# Side-chain edits in a nanobody designed against HPr

The target was the phosphocarrier protein HPr from Paenibacillaceae.

Target sequence: MLTKTCVIQNPAGLHARPATMFVQKATSFSCDVNLIKGTKKINGKSIMGVMTLAAKKGDEIVLEVSGDNEAQALEELGAILESAKE

Starting nanobody, numbered sequentially along the chain: QVQLQESGGGLVQPGGSLRLSCAASGFGDENAVLSWVRQAPGEGREWVSSIIVIDDEAYYADSVKGRFTIARDNVKNTLYLLMDSLKSDDTAVYYCAKHTGDLKKGKLLVYWGQGTQVTVSS

Here is the predicted structure of the unmutated complex.
Amino acid sequence: MLTKTCVIQNPAGLHARPATMFVQKATSFSCDVNLIKGTKKINGKSIMGVMTLAAKKGDEIVLEVSGDNEAQALEELGAILESAKE
Amino acid sequence: QVQLQESGGGLVQPGGSLRLSCAASGFGDENAVLSWVRQAPGEGREWVSSIIVIDDEAYYADSVKGRFTIARDNVKNTLYLLMDSLKSDDTAVYYCAKHTGDLKKGKLLVYWGQGTQVTVSS
């Protein structure tokens, strides 16, 4: 299991397109993917889960990955969370 | 109030096709996401596909890429899932969902349909 604290950089936060991009990439990995904001832990492969975080620019999100290819999953998924695009 | 109603499910042989429909009324919320999610017996819900309302950009789970197409018709307020090359593993109840909200108030609203059964068997 690997974890990384990511700060959301997208001006629009983690909603609609960034959330959907995250879910699509997360579902390409067989490892478990979770996102933690404060006391709330959600399944990173669930569009409902990711959208309900309602994460905004500047929020700290802990990315948690466990299983096959967890190092690559941490890197690629972390990059999505910290992207300033859009 | 947003209401979602799925239709188009049924029994089909492997290799067959189905078109699912979801009547989805709503506002012109540019941040809305429309999704298909499925649940096989005894399993959790699995994300299938989403489309972003502002530009109709579509996203797919790897398990359905190349076989399923998500689309919508703004005039009819209808979301579609065109399913080709169906396999037994696609057997599930398929739900449509709309994720929308007022971000200024920190409120996210999720609306679900009741689901439509798709059964793929020889």
């Amino acid at each position: 299991m690997l974890t990384k604290t990511c700060v959301i950089q997208n001006p629009a936060g983690l909603h609609a397109r960034p959330a959907t991009m995250f879910v699509q990439k997360a579902t390409s990995f067989s490892c478990d993917v979770n996102l933690i904001k404060g006391t709330k832990k959600i399944n990173g492969k669930s569009i409902m889960g990711v959208m309900t975080l309602a994460a905004k620019k500047g929020d700290e999100i802990v990315l948690e990955v466990s299983g096959d290819n967890e190092a690559q999953a941490l890197e690629e998924l972390g990059a999505i969370l910290e992207s300033a695009k859009e | 109030q947003v209401q979602l109603q799925e239709s188009g499910g049924g029994l089909v042989q492997p290799g067959g096709s189905l078109r699912l429909s979801c009547a989805a009324s709503g506002f012109g919320d540019e941040n809305a996401v429309l999704s298909w999610v499925r649940q096989a017996p005894g399993e959790g819900r699995e994300w299938v596909s989403s489309i972003i309302v502002i530009d109709d950009e579509a996203y797919y789970a790897d398990s359905v890429k190349g076989r399923f197409t998500i689309a919508r018709d703004n005039v009819k307020n209808t979301l579609y899932l065109l399913m080709d090359s169906l396999k037994s593993d696609d057997t599930a109840v398929y739900y449509c969902a709309k994720h929308t909200g007022d971000l200024k108030k920190g409120k996210l609203l999720v609306y679900w349909g009741q689901g439509t059964q798709v059964t793929v068997s020889s």

All structures and outcomes here were predicted by computation, and none was tested experimentally.

Round 1. L108Y, in the binder's CDR3 loop, was predicted to strengthen binding. The leucine had touched only target M51, whereas the tyrosine lay against M48, M51 and T52. Flexible methionine side chains pack well against aromatic rings, so the broader residue probably covered this helical patch more fully. The variant became the parent, the design on which further edits were made.

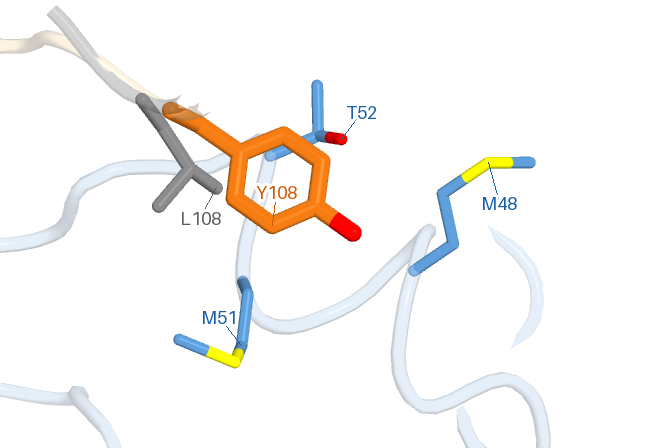
L108Y is shown with the old side chain in gray, the new one in orange, and target M48, M51 and T52 in blue. In every panel, a dashed line is a polar contact in that particular model; the description keeps to bonds found in a majority of the models.

Round 2. K105R, also in CDR3, scored about level with the parent and was not kept. Neither lysine nor arginine made a lasting contact with the target, so exchanging one positive side chain for another presumably left the interface much as it was.

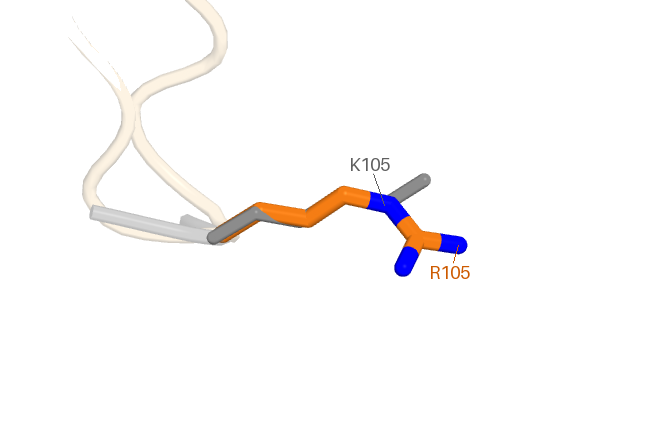
K105R is shown with no target residue near enough to draw.

Round 3. The CDR3 edit L103Y gave a better predicted binder. Tyrosine kept the leucine's contact with target H15 and added the neighboring A16. A flat ring can rest against both a histidine and a small alanine, which may explain its fit to this target loop. Y103 was carried forward alongside Y108.

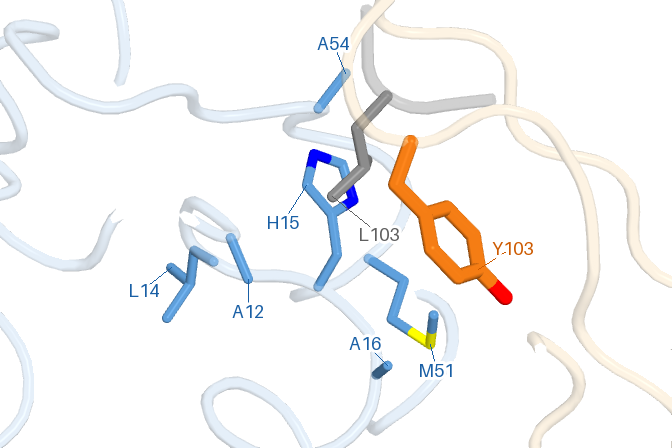
L103Y is shown with target A12, L14, H15, A16, M51 and A54.

Round 4. With E57F in CDR2, the design scored far below the parent. The glutamate had formed a salt bridge with target R17, and the variant could not be placed reliably on HPr. Aromatic rings can stack on arginine, but here a ring apparently could not substitute for the negative charge. E57 stayed.

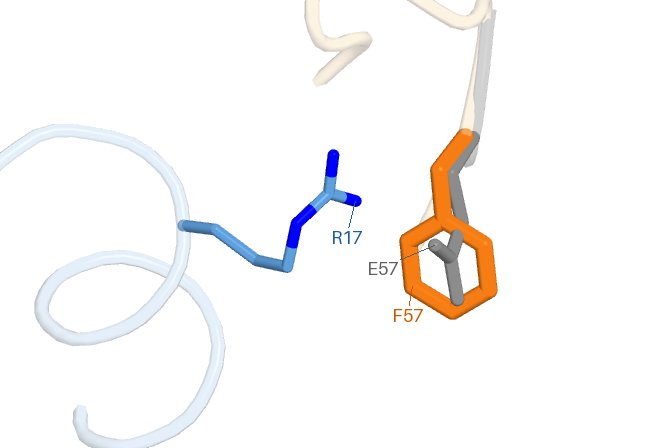
E57F is overlaid on the parent's pose beside target R17.

Round 5. The predicted effect of Y59N, in CDR2, was strongly negative. The tyrosine had hydrogen-bonded to target R17 while lying along T20, M21 and Q24, and without it no dependable binding geometry emerged. Asparagine can form hydrogen bonds too, but was probably too short to span this stretch of helix. The edit was dropped.

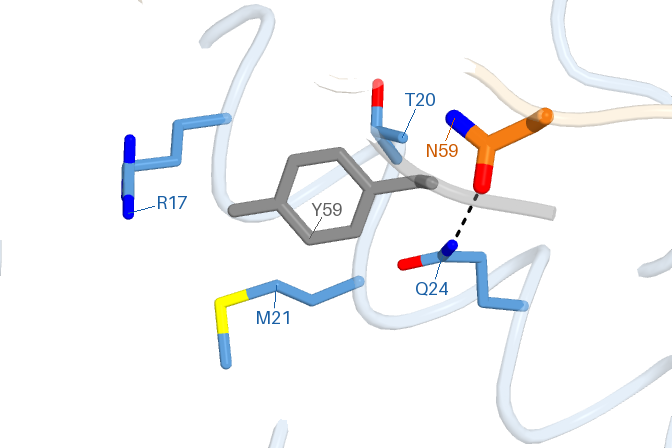
Y59N is shown with target R17, T20, M21 and Q24.

Round 6. V33F, in CDR1, was expected to make a stronger binder. In the parent, valine reached only target A16, while phenylalanine also reached I47 and M51, plausibly filling hydrophobic space. Nearby contacts changed too. Binder W47 gained target T20 and binder V110 gained M48, while binder H99 lost target I47 and M51, and binder Y108 lost T52. Despite those losses, F33 joined Y103 and Y108 in the parent.

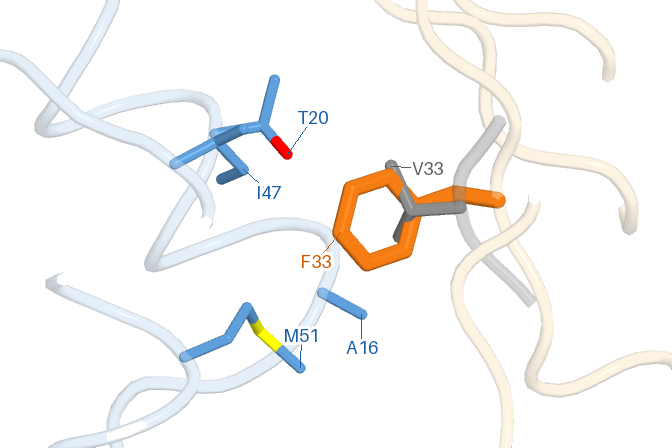
V33F is shown with target A16, T20, I47 and M51.

Round 7. A58P, in CDR2, produced a much poorer predicted binder and was discarded. Neither residue held a steady contact with HPr, yet the binder shifted and its E57 lost the salt bridge to target R17. Proline restricts the backbone and removes an amide hydrogen, so it may have distorted the segment that positions E57 and Y59.

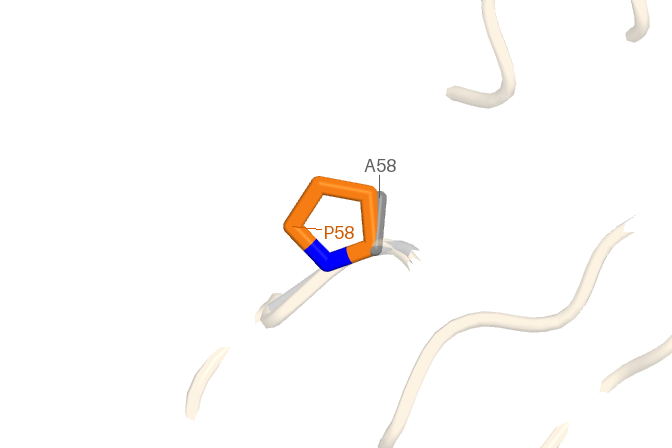
A58P is shown with the parent overlaid on the variant's pose and no target residue near enough to draw.

Round 8. Y103S, in CDR3, was predicted to weaken binding sharply. The tyrosine had by now been resting against target H15, A16 and M51, whereas serine only grazed target residues 12 to 15 and 54 to 56. Both side chains carry a hydroxyl, so the missing ring and its reach were the likely cause. Y103 was retained.

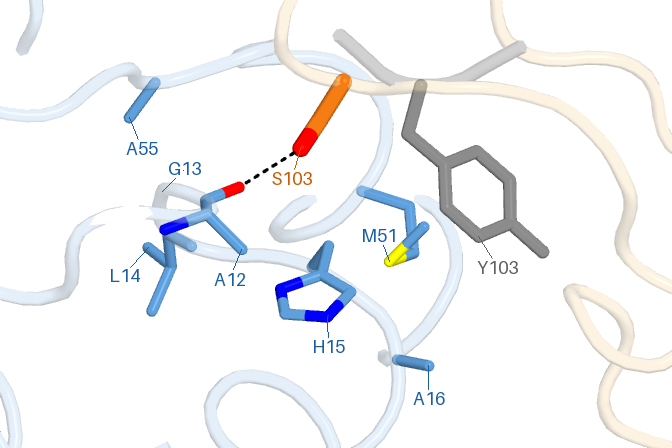
Y103S is shown with target A12, G13, L14, H15, A16, M51 and A55.

Round 9. Y108L, which restored the starting CDR3 residue, scored far below the parent and was not kept. Tyrosine had covered target M48 and M51, and the leucine variant had no well-defined position on HPr. The direction agreed with round 1, but the effect was larger, perhaps because the interface containing F33 and Y103 depended more on this tyrosine.

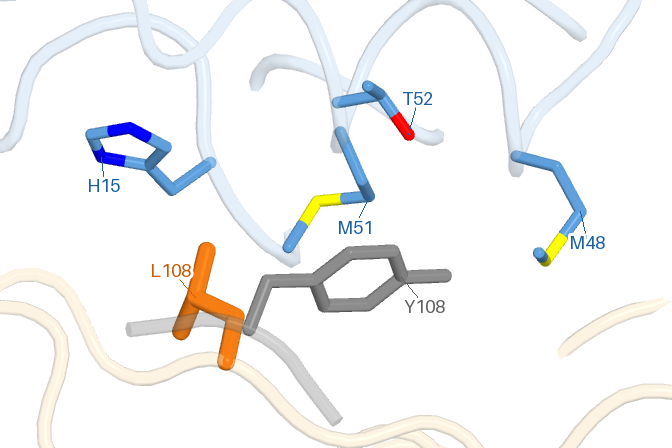
Y108L is overlaid on the parent's pose with target H15, M48, M51 and T52.

Round 10. For S50T, in CDR2, the predicted effect was large and negative. Serine had only brushed target T20. Threonine pressed against it, and the binder's framework residue W47 lost its own contact with T20. The extra methyl group may have crowded out a more useful interaction, so the new contact was no net gain. S50 stayed.

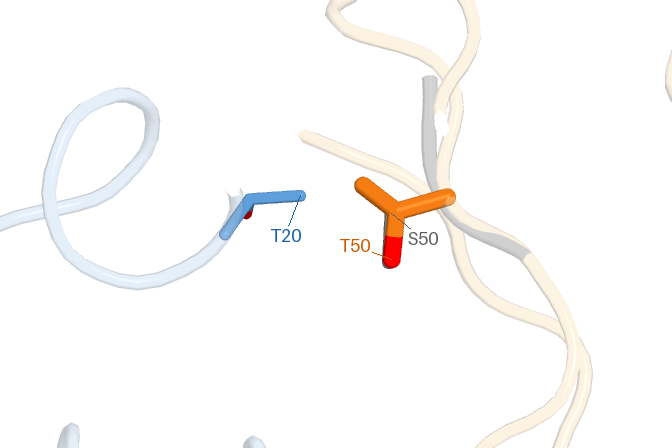
S50T is shown beside target T20.

Round 11. The CDR3 variant Y108F was expected to be a far weaker binder. Although it preserved the ring that had lain on target M48 and M51, its placement on HPr was uncertain. This pointed to a role for the tyrosine hydroxyl, but the parent showed no hydrogen bond from that group to the target, so the contacts did not explain the result. Y108 remained.

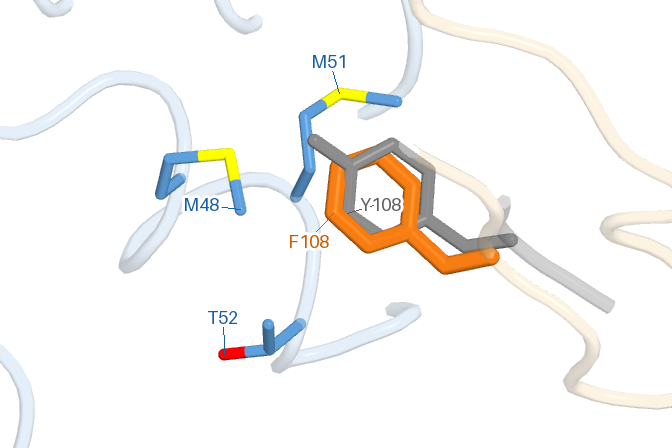
Y108F is shown with target M48, M51 and T52.

Round 12. D55W, in CDR2, was predicted to weaken binding greatly and was set aside. Like E57, the aspartate had formed a salt bridge with target R17, and its replacement left no trustworthy model of the complex. Tryptophan both removed the charge and added considerable bulk, and this round alone could not separate the two effects.

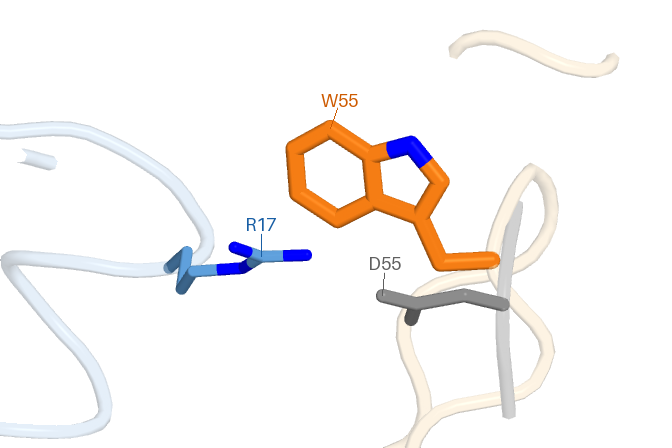
D55W is shown beside target R17.

Round 13. Y108D made the design a far poorer predicted binder. The CDR3 tyrosine had packed against target M48 and M51, while the aspartate variant found no settled arrangement on HPr. A short, charged side chain seemed ill suited to two methionines, although the leucine and phenylalanine results suggested that hydrophobicity alone was insufficient too. The parent kept tyrosine.

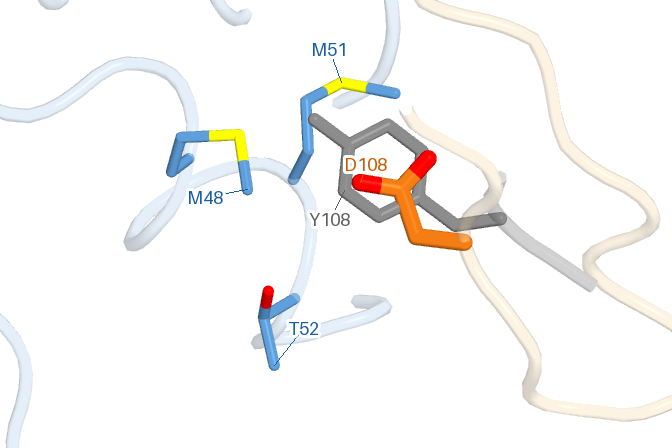
Y108D is overlaid on the parent's pose with target M48, M51 and T52.

Round 14. Y59L, in CDR2, scored far below the parent and was rejected. Tyrosine had packed along target R17, T20, M21 and Q24 and hydrogen-bonded to R17, but with leucine the binding mode was unresolved. Together with Y59N, this suggested that neither a smaller polar residue nor a smaller hydrophobic one could replace a long ring with a polar tip.

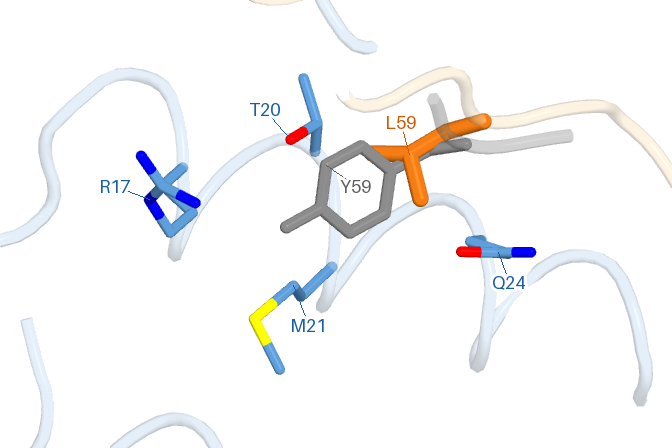
Y59L is shown with target R17, T20, M21 and Q24.

Round 15. K104R, in CDR3, left predicted binding essentially unchanged, and the parent stood. Lysine had made only glancing contact with target K56, and arginine had no consistent partner. Like its neighbor at 105, this position seemed to contribute little directly, though only a charge-preserving edit was tried at each.

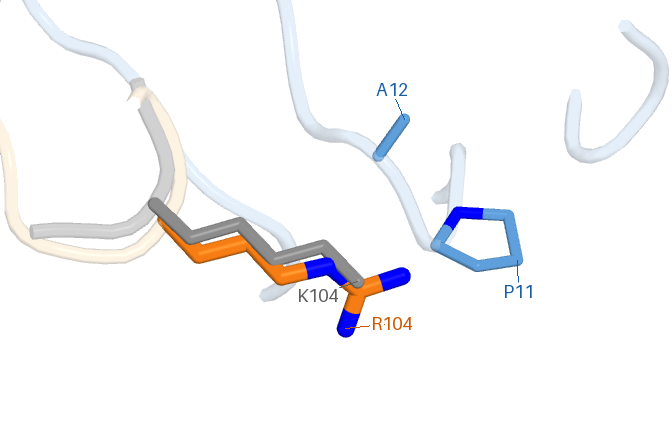
K104R is shown with target P11 and A12.

Round 16. F33G, in CDR1, was expected to give a much weaker binder. Phenylalanine had bridged target A16, I47 and M51, and the glycine variant could not be positioned with confidence. Removing the side chain probably left a hydrophobic gap and may also have loosened the loop. This agreed with the earlier preference for phenylalanine over valine, and F33 was kept.

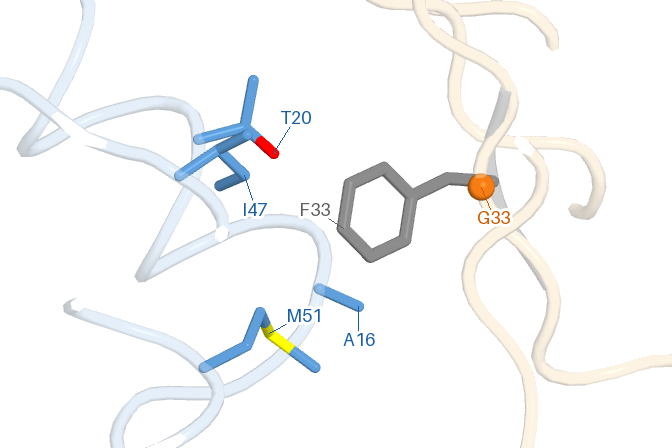
F33G is overlaid on the parent's pose with target A16, T20, I47 and M51.

Round 17. The CDR2 edit I52H had a strongly negative predicted effect and was not adopted. Isoleucine had leaned against target R17, whereas histidine yielded no reliable complex. Arginine has a hydrocarbon stem below its charged tip, and a branched nonpolar residue may have fitted against it better than a polar ring could.

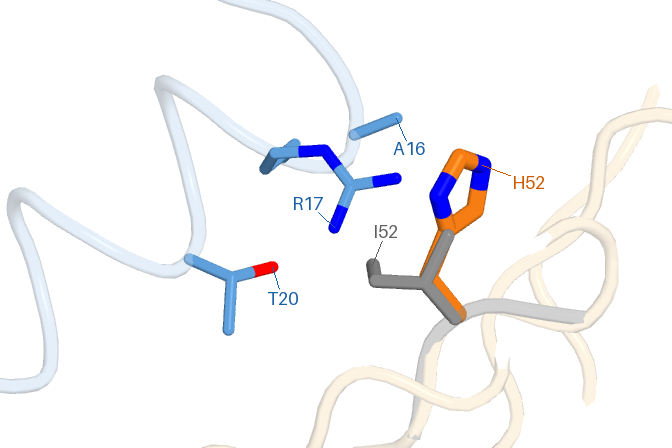
I52H is overlaid on the parent's pose with target A16, R17 and T20.

Round 18. With E57W in CDR2, the nanobody was a far poorer predicted binder. The edit removed the glutamate that paired with target R17 and left the binder's orientation in doubt. Two different aromatic residues had now fared alike here, consistent with a need for the charge, though excess bulk could also explain both. E57 was retained.

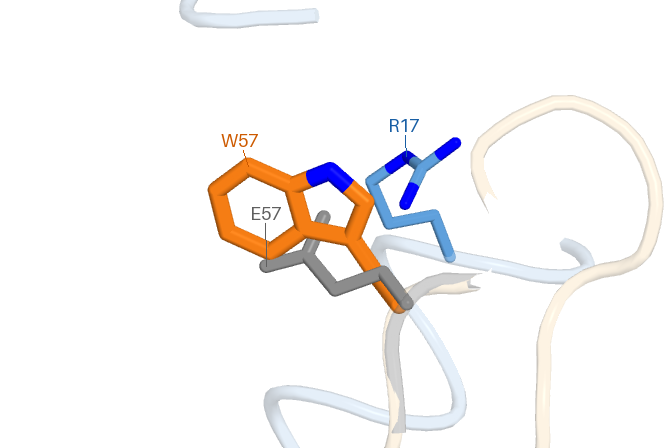
E57W is overlaid on the parent's pose beside target R17.

Round 19. D55G, in CDR2, was predicted to weaken binding severely and was dropped. Without the aspartate's salt bridge to target R17, no clear binding geometry remained. Since tiny glycine and bulky tryptophan both did badly, loss of the negative charge was the simplest shared explanation.

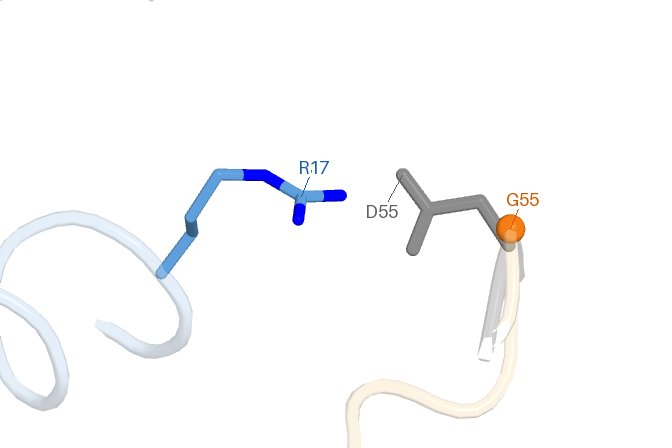
D55G is overlaid on the parent's pose beside target R17.

The best design overall was V33F+L103Y+L108Y, the parent since round 6. It scored far above the starting nanobody, and its interface was predicted with confidence.

Final sequence: QVQLQESGGGLVQPGGSLRLSCAASGFGDENAFLSWVRQAPGEGREWVSSIIVIDDEAYYADSVKGRFTIARDNVKNTLYLLMDSLKSDDTAVYYCAKHTGDYKKGKYLVYWGQGTQVTVSS

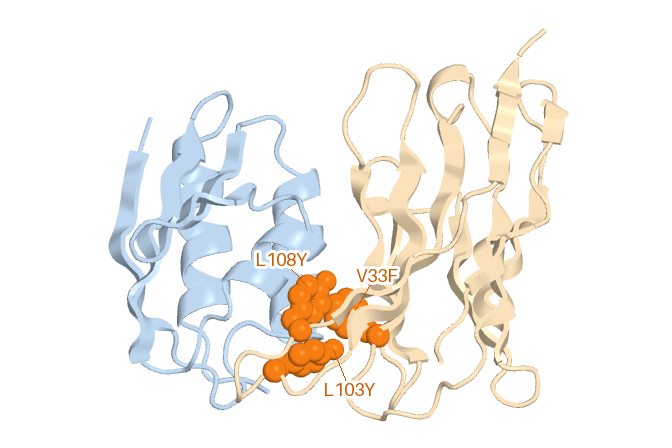
The whole final complex is shown with HPr in pale blue, the nanobody in pale orange, and the side chains changed by V33F+L103Y+L108Y as orange spheres.

The predictions favored a binder that engaged two regions of HPr. At target R17 and the helix following it, they favored acidic residues at binder positions 55 and 57, nonpolar isoleucine at 52, and tyrosine at 59 for both packing and a hydrogen bond. The binder's framework extended this surface, with W47 against target T20, V23, Q24, T27 and I47, and with Y60 and D62 making backbone hydrogen bonds to target Q24 and T27, respectively. Those framework positions were never edited, so their preferences remained untested.

At the second region, formed by target H15, A16, I47, M48 and M51, the predictions favored aromatic side chains: phenylalanine at binder position 33 and tyrosine at 103 and 108. All three converged on target M51, while binder V110 and W112 helped cover M48. The changes to avoid, by these predictions, were shrinking those three aromatics or Y59, removing the Y108 hydroxyl, giving up either acid, and placing histidine at 52, threonine at 50 or proline at 58 in the binder.